Side chains at the interface of a minibinder and a LysM protein

The target is a LysM domain-containing protein from Pseudomonadota.

Target sequence: MNIELLQPKPFDLVSSTIMLAGNAVAFEGTLSVSVSEGHDEITGFVTVGSTSIRQFQGTIAIPSDAAFQLSRLFVTVSDDTAGGGESPPPMVTVPVIYGPMILPDYVGFRNYTVQRGDSLSAIANRFYNDRSLFRVIQQANAHLVEDPNVIFPGQVLRIPVAD

The starting binder is a helical protein of 81 residues: IEMMKKLLEILKVLLETMEEMKEMGKDMDDGNSPPLSAILRRYNGKAAEILEEGLEEAENIDDAIEAVKKAIEALEEALAQ

Predicted complex (target, then binder):
């Protein structure tokens, strides 16, 4: 398995910036990204491992002039530049719901870069005024945070927001 | 009231998407996004609880579809008041 996509999760309610995360290796360290509902398509790239599987994070932005006909989108990541046409390229497709088409103010997640001295409970207290909600952050970042007591400066966490 | 109608629309799109995946032979059952649950809870705690617990307990796409249907029913009941 060359591509494991851990974000977005199937059926995520996503914002205009879709956060991508997982573990992958691809030709020249580049995965192609496509977001489409079948009529319109947004394309992009994320950087992954080039010689071995590596953890990756990235984003793809849906421009304000996207002409989607449905709020259900498919997010596809693929190594479609690998090796030519002898076998199908590695790919993963995940269905998501494009929140801003229904809720124009929907944000979904904010990026937060872990600082020296942070803990998940302190971050939860900062964003939710409730230290016990550290599990909300942990679950949203399962690809990075297996033990809730172990986070490192420089990690970028997606913080679920309810506004 | 206006926000609950939009949340109902989102839940219906979620249901349709799950049914589409089922017809394609895909078995995806971990569909609850934390932001959707959080927003829903602000307007209807019963519907949010039904959705969160149902999706967490789901073992297959059919279980997930049932959870979403029950959450939709709860929200429709609230809107009918």
């Amino acid at each position: 398995m060359n591509i494991e996509l851990l974000q977005p999760k199937p059926f995520d309610l996503v914002s205009s910036t879709i956060m991508l995360a997982g573990n992958a290796v691809a030709f020249e360290g580049t995965l192609s990204v496509s977001v489409s509902e079948g009529h319109d398509e947004i394309t992009g790239f994320v950087t992954v491992g080039s010689t071995s599987i590596r953890q990756f994070q990235g984003t793809i932005a849906i421009p304000s002039d996207a002409a989607f006909q449905l709020s259900r989108l498919f997010v596809t990541v693929s190594d479609d530049t690998a090796g030519g046409g002898e076998s199908p390229p590695p790919m993963v497709t995940v269905p998501v719901i494009y929140g801003p088409m229904i809720l124009p103010d929907y944000v979904g997640f904010r990026n937060y870069t872990v600082q020296r001295g942070d803990s998940l409970s302190a971050i939860a207290n900062r964003f939710y005024n409730d230290r016990s909600l550290f599990r909300v952050i942990q679950q949203a970042n399962a690809h990075l945070v297996e033990d809730p007591n172990v986070i490192f400066p420089g990690q970028v966490l997606r913080i679920p927001v309810a506004d | 009231i206006e926000m609950m109608k939009k949340l109902l629309e989102i839940l219906k799109v979620l249901l349709e998407t799950m049914e589409e995946m089922k017809e394609m032979g895909k078995d995806m059952d971990d569909g609850n996004s934390p932001p959707l649950s959080a927003i829903l809870r602000r307007y209807n705690g019963k519907a949010a609880e039904i959705l969160e617990e149902g999706l967490e307990e789901a073992e297959n796409i059919d279980d997930a579809i049932e959870a979403v249907k029950k959450a939709i029913e709860a929200l429709e009941e609230a809107l009918a008041q």

The site is largely nonpolar. The binder's first helix lies across target F11, L13, F74, P95, I97, I102 and L103, with a salt bridge from binder E20 to target R72. Its second helix meets target Y106, G108 and F109, along with P160 and A162 in the target's C-terminal tail. All structures and binding effects here are computed rather than measured, and they may be mistaken.

Round 1 tries R42->W, which makes the protein a poorer predicted binder than the starting design. Binder R42, in the second helix, donates a hydrogen bond to the backbone of target A162. Tryptophan loses that bond and only grazes A162. A large, mostly nonpolar ring probably finds too little to bury itself against beside the charged end of the target chain. Arginine stays.

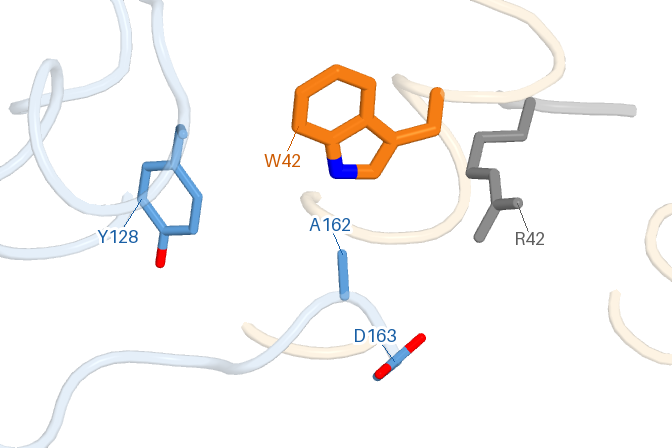
R42->W beside target Y128, A162 and D163, with the old side chain in gray, the new one in orange and target residues in blue. Throughout, dashed lines are the polar contacts of just the one model drawn; the description keeps to bonds found in a majority of the models.

In round 2, owing to K6->V, the modelled complex weakens. Binder K6, in the first helix, rests against target L103. Valine reaches both target I102 and L103, but binder I10 loses its own contact with L103. Valine is short, branches close to the backbone and suits helices less well, so it may unsettle the neighboring packing. The substitution is dropped.

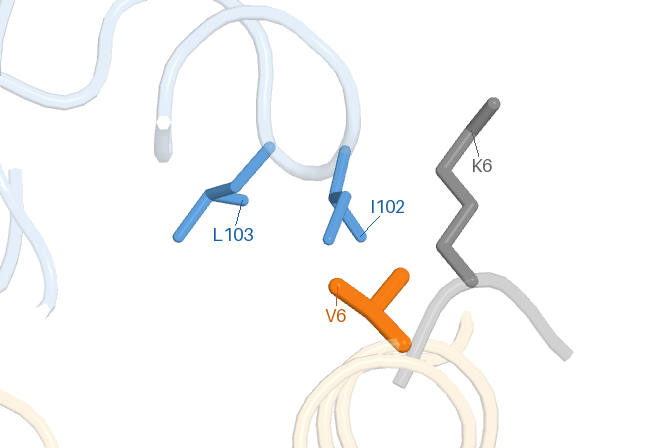
K6->V with target I102 and L103.

For round 3, the model suggests that M18->G leaves affinity far lower than before. Binder M18 extends from the first helix onto the ring of target F11, which glycine can scarcely reach. Binder M21 also loses target F74, and binder M28 loses target P95. New contacts elsewhere, including a salt bridge from binder D30 to target K9, do not compensate. Glycine likely leaves a hole in the nonpolar cluster and loosens the helix. Methionine is retained.

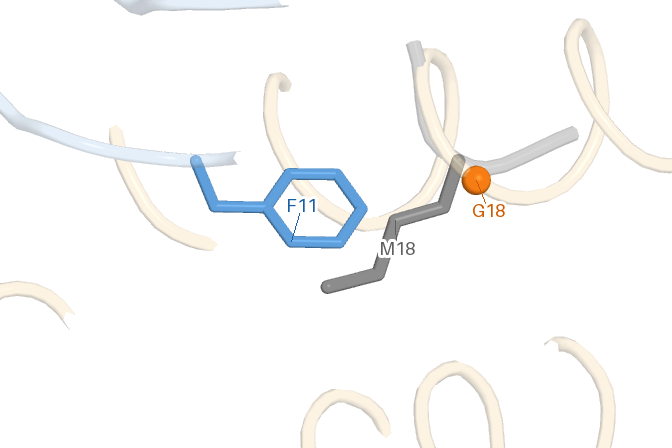
M18->G with target F11.

With R42->L in round 4, predicted binding goes down. Leucine cannot make the hydrogen bond to target A162 and hardly meets that residue. Binder S33, P34 and A38 pick up contacts, while binder P35 loses target Y106. As with tryptophan, a sizeable hydrophobic side chain seems ill suited to this edge of the site, and the starting sequence remains the working design.

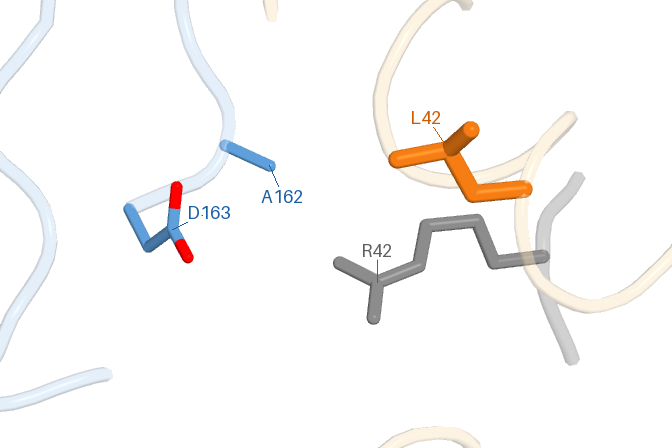
R42->L with target A162 and D163.

Round 5 brings I1->G, which yields a better predicted binder than the working design. Neither residue makes a lasting contact with the target from the binder's N-terminus, so the contacts do not explain the gain. G1 is carried forward.

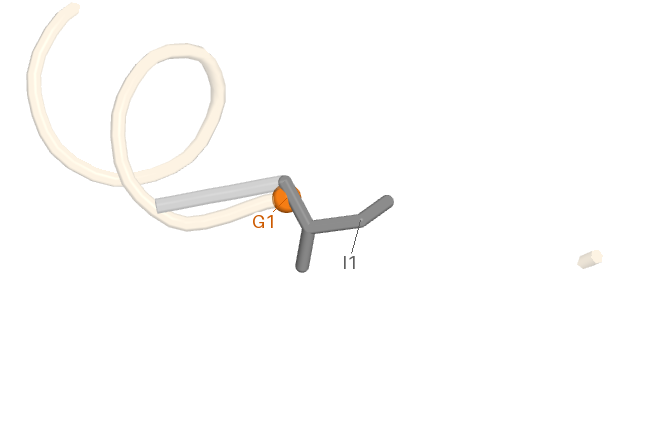
I1->G, with no target residue near enough to be drawn.

With M21->Y in round 6, the complex is predicted to hold about as well as before. Binder M21, in the first helix, lies against target F11, F74 and P95. Tyrosine keeps F11 and P95, while binder E20 and M24 take over contact with F74. Binder M28 and P35 lose some packing against target prolines. The gains and losses may roughly cancel, and the working design keeps methionine.

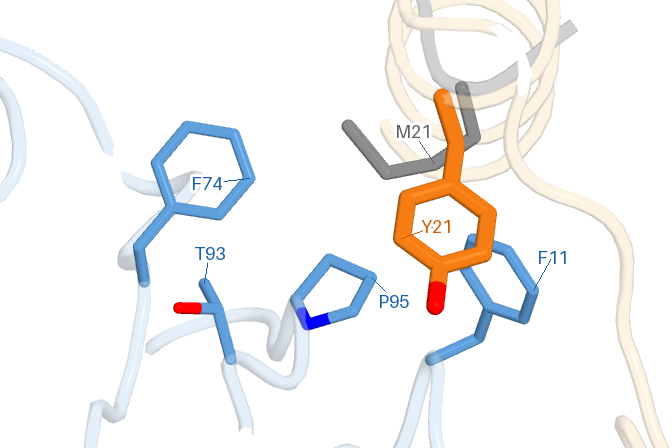
M21->Y with target F11, F74, T93 and P95.

In round 7, the model suggests that M28->E leaves affinity about where it was. Binder M28 sits in a loop and touches target P10, F11 and P95. Glutamate gives up only P95. Its methylene groups can plausibly supply much of the same packing while its charge faces water. The substitution is not adopted.

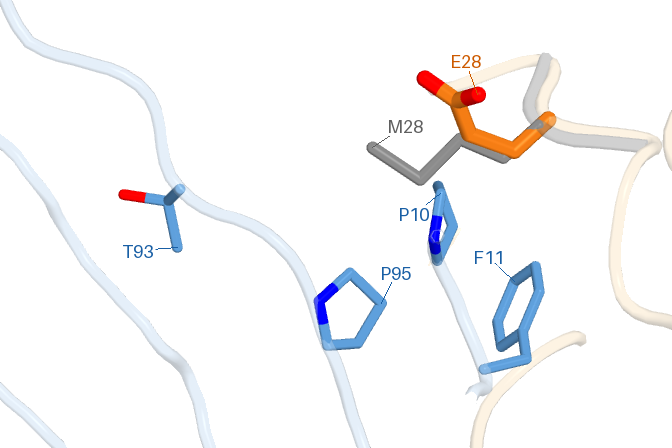
M28->E with target P10, F11, T93 and P95.

Round 8 tests G31->V, and predicted binding stays put. Binder G31, a loop residue, only brushes target P10 and F11, whereas valine settles against F11. Binder S33 gains a hydrogen bond to the target F11 backbone, and binder E56 a salt bridge to target R135. However, S33 loses its packing with target D12, and binder P34 leaves target P160. This looks like an even trade, and glycine stays.

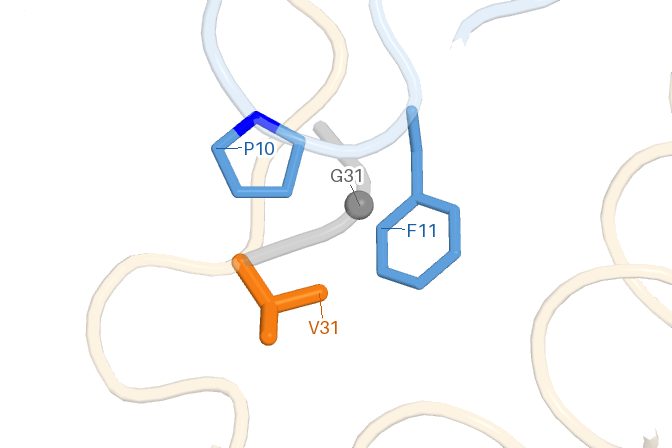
G31->V with target P10 and F11.

Relative to the working design, S33->K in round 9 gives an equivalent predicted binder. Binder S33, just before the second helix, touches target D12 and hydrogen bonds to the backbone of target L13. Lysine gives up both and merely skims target Q139. Binder P34 and P35 also lose contacts, while binder A38 gains target V136. The contacts do not readily explain why this costs so little. Serine is kept.

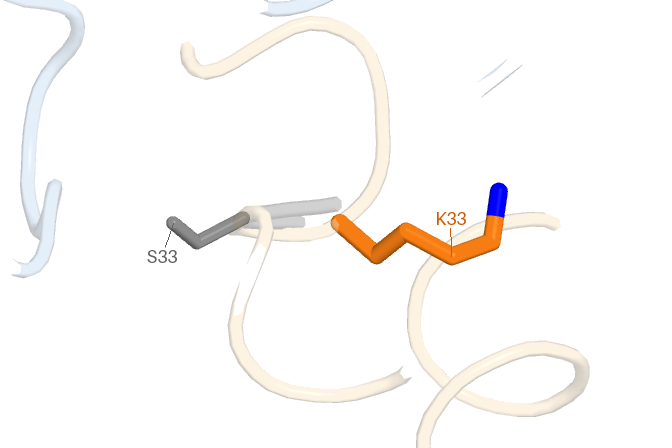
S33->K, with the old binder laid onto the new pose and no target residue near enough to be drawn.

After K6->Y in round 10, the modelled complex remains about as strong as before. Tyrosine preserves lysine's contact with target L103 and adds target P104. Unlike valine, it does not cost binder I10 its contact with L103, which may be why it is tolerated. Lysine remains in the working design.

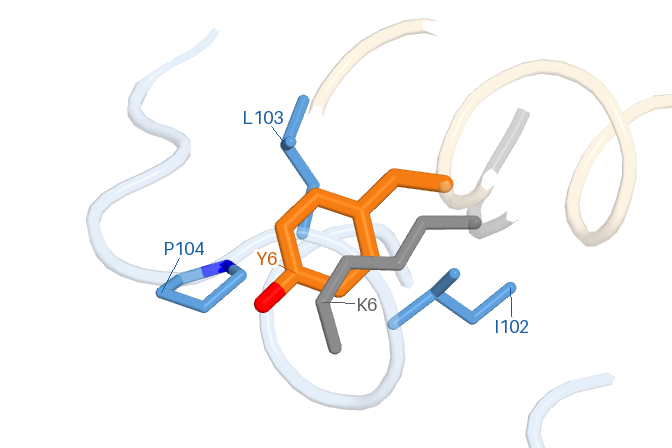
K6->Y with target I102, L103 and P104.

For round 11, the model suggests that M21->E leaves affinity essentially unchanged. Like tyrosine, glutamate holds on to target F11 and P95 and cedes target F74 to binder M24, while binder M28 loses target P10 and P95. That such different side chains serve equally suggests that binder position 21 lies at the partly exposed rim of the cluster. Methionine again stays.

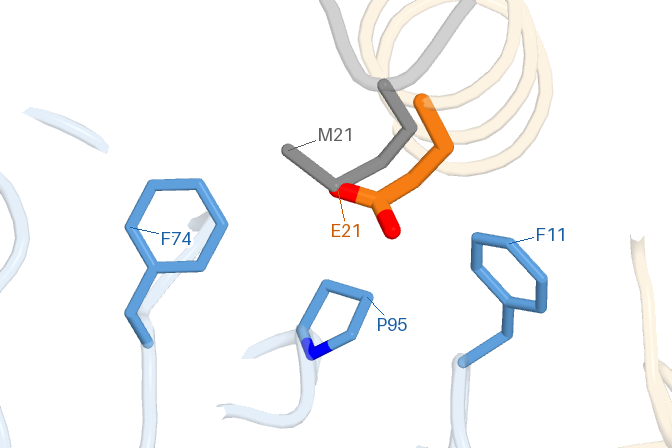
M21->E with target F11, F74 and P95.

With I10->Q in round 12, predicted binding goes down sharply. Binder I10, in the first helix, nestles among target L13, I102 and L103. Glutamine retains only I102 and forms a hydrogen bond to target S71. The binder shifts on the target, and although new contacts form, its K6, E9 and V13 part from target L103, I102 and I97, respectively. A polar amide is costly to remove from water, and it probably cannot anchor the helix in this aliphatic patch. Isoleucine is retained.

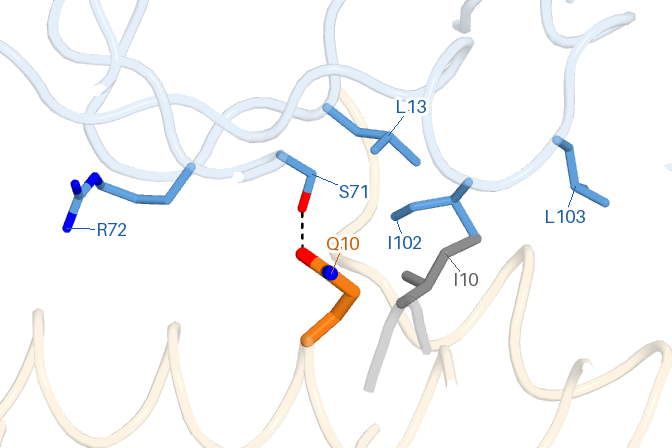
I10->Q with target L13, S71, R72, I102 and L103.

Round 13 tries I39->L, which makes the protein a better predicted binder than the working design. Both isomers reach from the second helix to target Y106 and A162. With leucine, the backbone of binder N32 gains a hydrogen bond to target K9, and binder S33 gains one to target D12, although binder P35 loses target P160. Leucine branches farther from the backbone and favors helices, so it may seat this helix and the preceding loop more comfortably. L39 joins G1 in the working design.

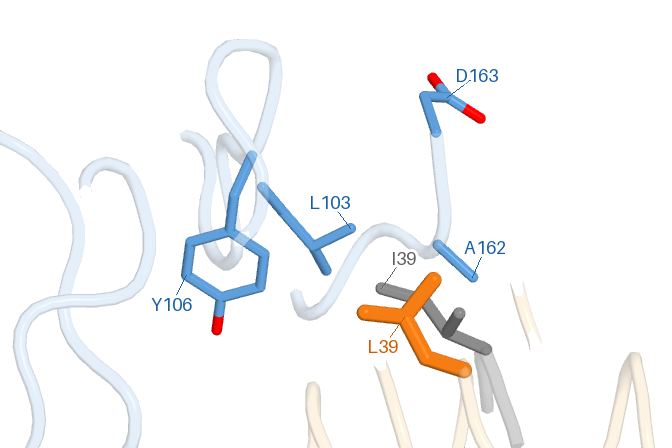
I39->L with target L103, Y106, A162 and D163.

With R42->A in round 14, the complex is expected to hold much as before. Alanine loses the hydrogen bond to target A162 and has little contact with it. Losing that bond is therefore unlikely to be the whole reason that tryptophan and leucine fare worse. Their poorly buried hydrophobic bulk may matter more, although those rounds use an earlier working design. Arginine is kept.

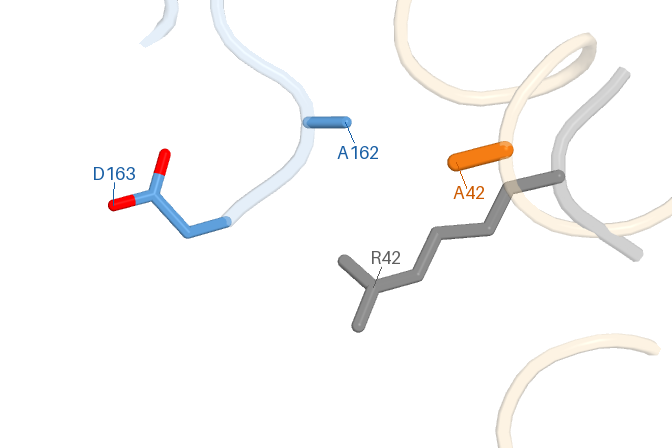
R42->A with target A162 and D163.

In round 15, the model suggests that A38->V leaves affinity higher than before. Binder A38, in the second helix, only just reaches target A162. Valine fits against target Y128, P160, V161 and A162. Its additional methyl groups appear to fill a shallow nonpolar hollow between the tyrosine and the target's tail. V38 is carried forward.

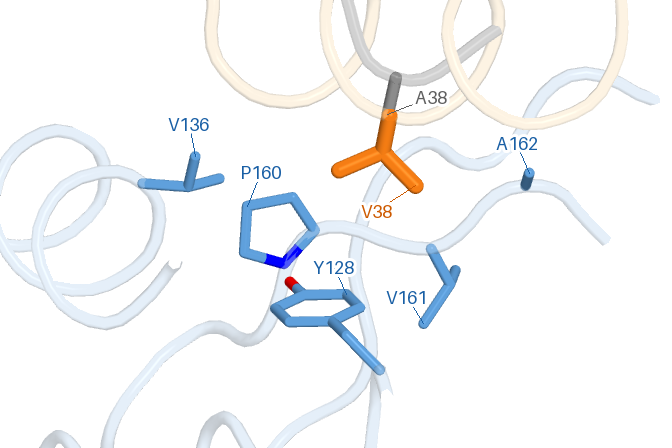
A38->V with target Y128, V136, P160, V161 and A162.

Round 16 returns to R42->L, now alongside G1, V38 and L39, and predicted binding goes down. Arginine both lies against target A162 and hydrogen bonds to its backbone, while leucine makes only glancing contact. Binder V38 loses A162 as well, and a new hydrogen bond from binder N32 to target Q139 does not make up the difference. The same result in two backgrounds supports the inference that hydrophobic bulk is unwelcome here. Arginine stays.

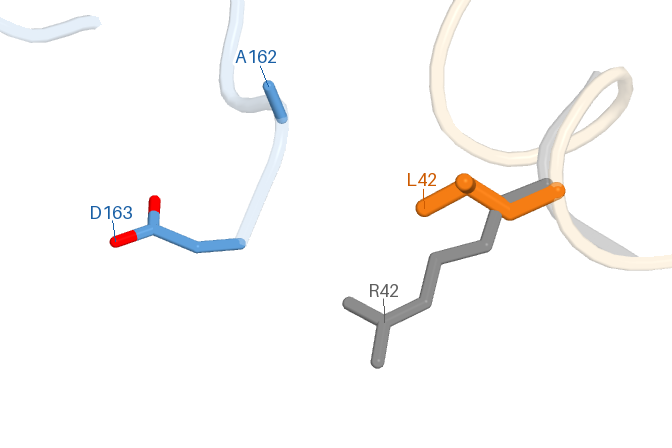
R42->L with target A162 and D163.

The best design overall carries I1->G/A38->V/I39->L. It is predicted to bind far better than the starting design, and its interface is modelled with confidence.

Final sequence: GEMMKKLLEILKVLLETMEEMKEMGKDMDDGNSPPLSVLLRRYNGKAAEILEEGLEEAENIDDAIEAVKKAIEALEEALAQ

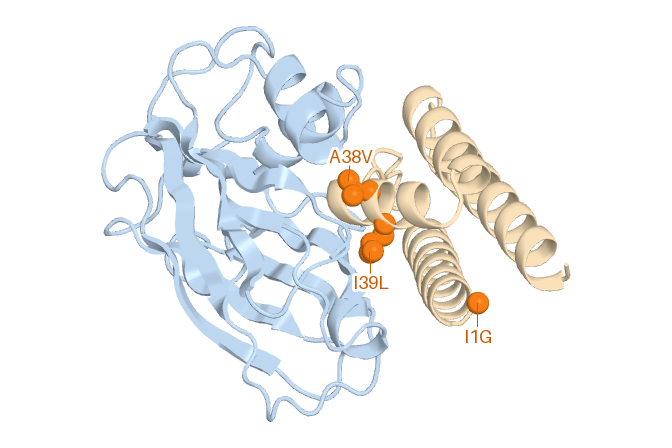
The whole final complex, with the target in pale blue, the binder in pale orange and the side chains that differ from the start as orange spheres.

For this target, the predictions favor a binder whose first helix covers the nonpolar surface with hydrophobic side chains. The clearest anchors are binder I10, among target L13, I102 and L103, and binder M18, against target F11. A polar amide at the former or glycine at the latter brings a large predicted loss. Binder L14, T17, L36 and I61 and the E20 salt bridge also belong to the interface, though no round tests them.

In the binder's second helix, the predictions favor closely fitting aliphatic groups: valine at 38, against target Y128 and the tail, and leucine at 39, against target Y106 and A162. They also prefer glycine at binder position 1, for no reason evident in the contacts.

Binder positions 21, 28, 31 and 33 tolerate the substitutions tried, with no predicted gain, while positions 6 and 42 are more selective. The predictions favor lysine or tyrosine over valine at 6, and arginine or alanine at 42, where they argue against bulky hydrophobic side chains.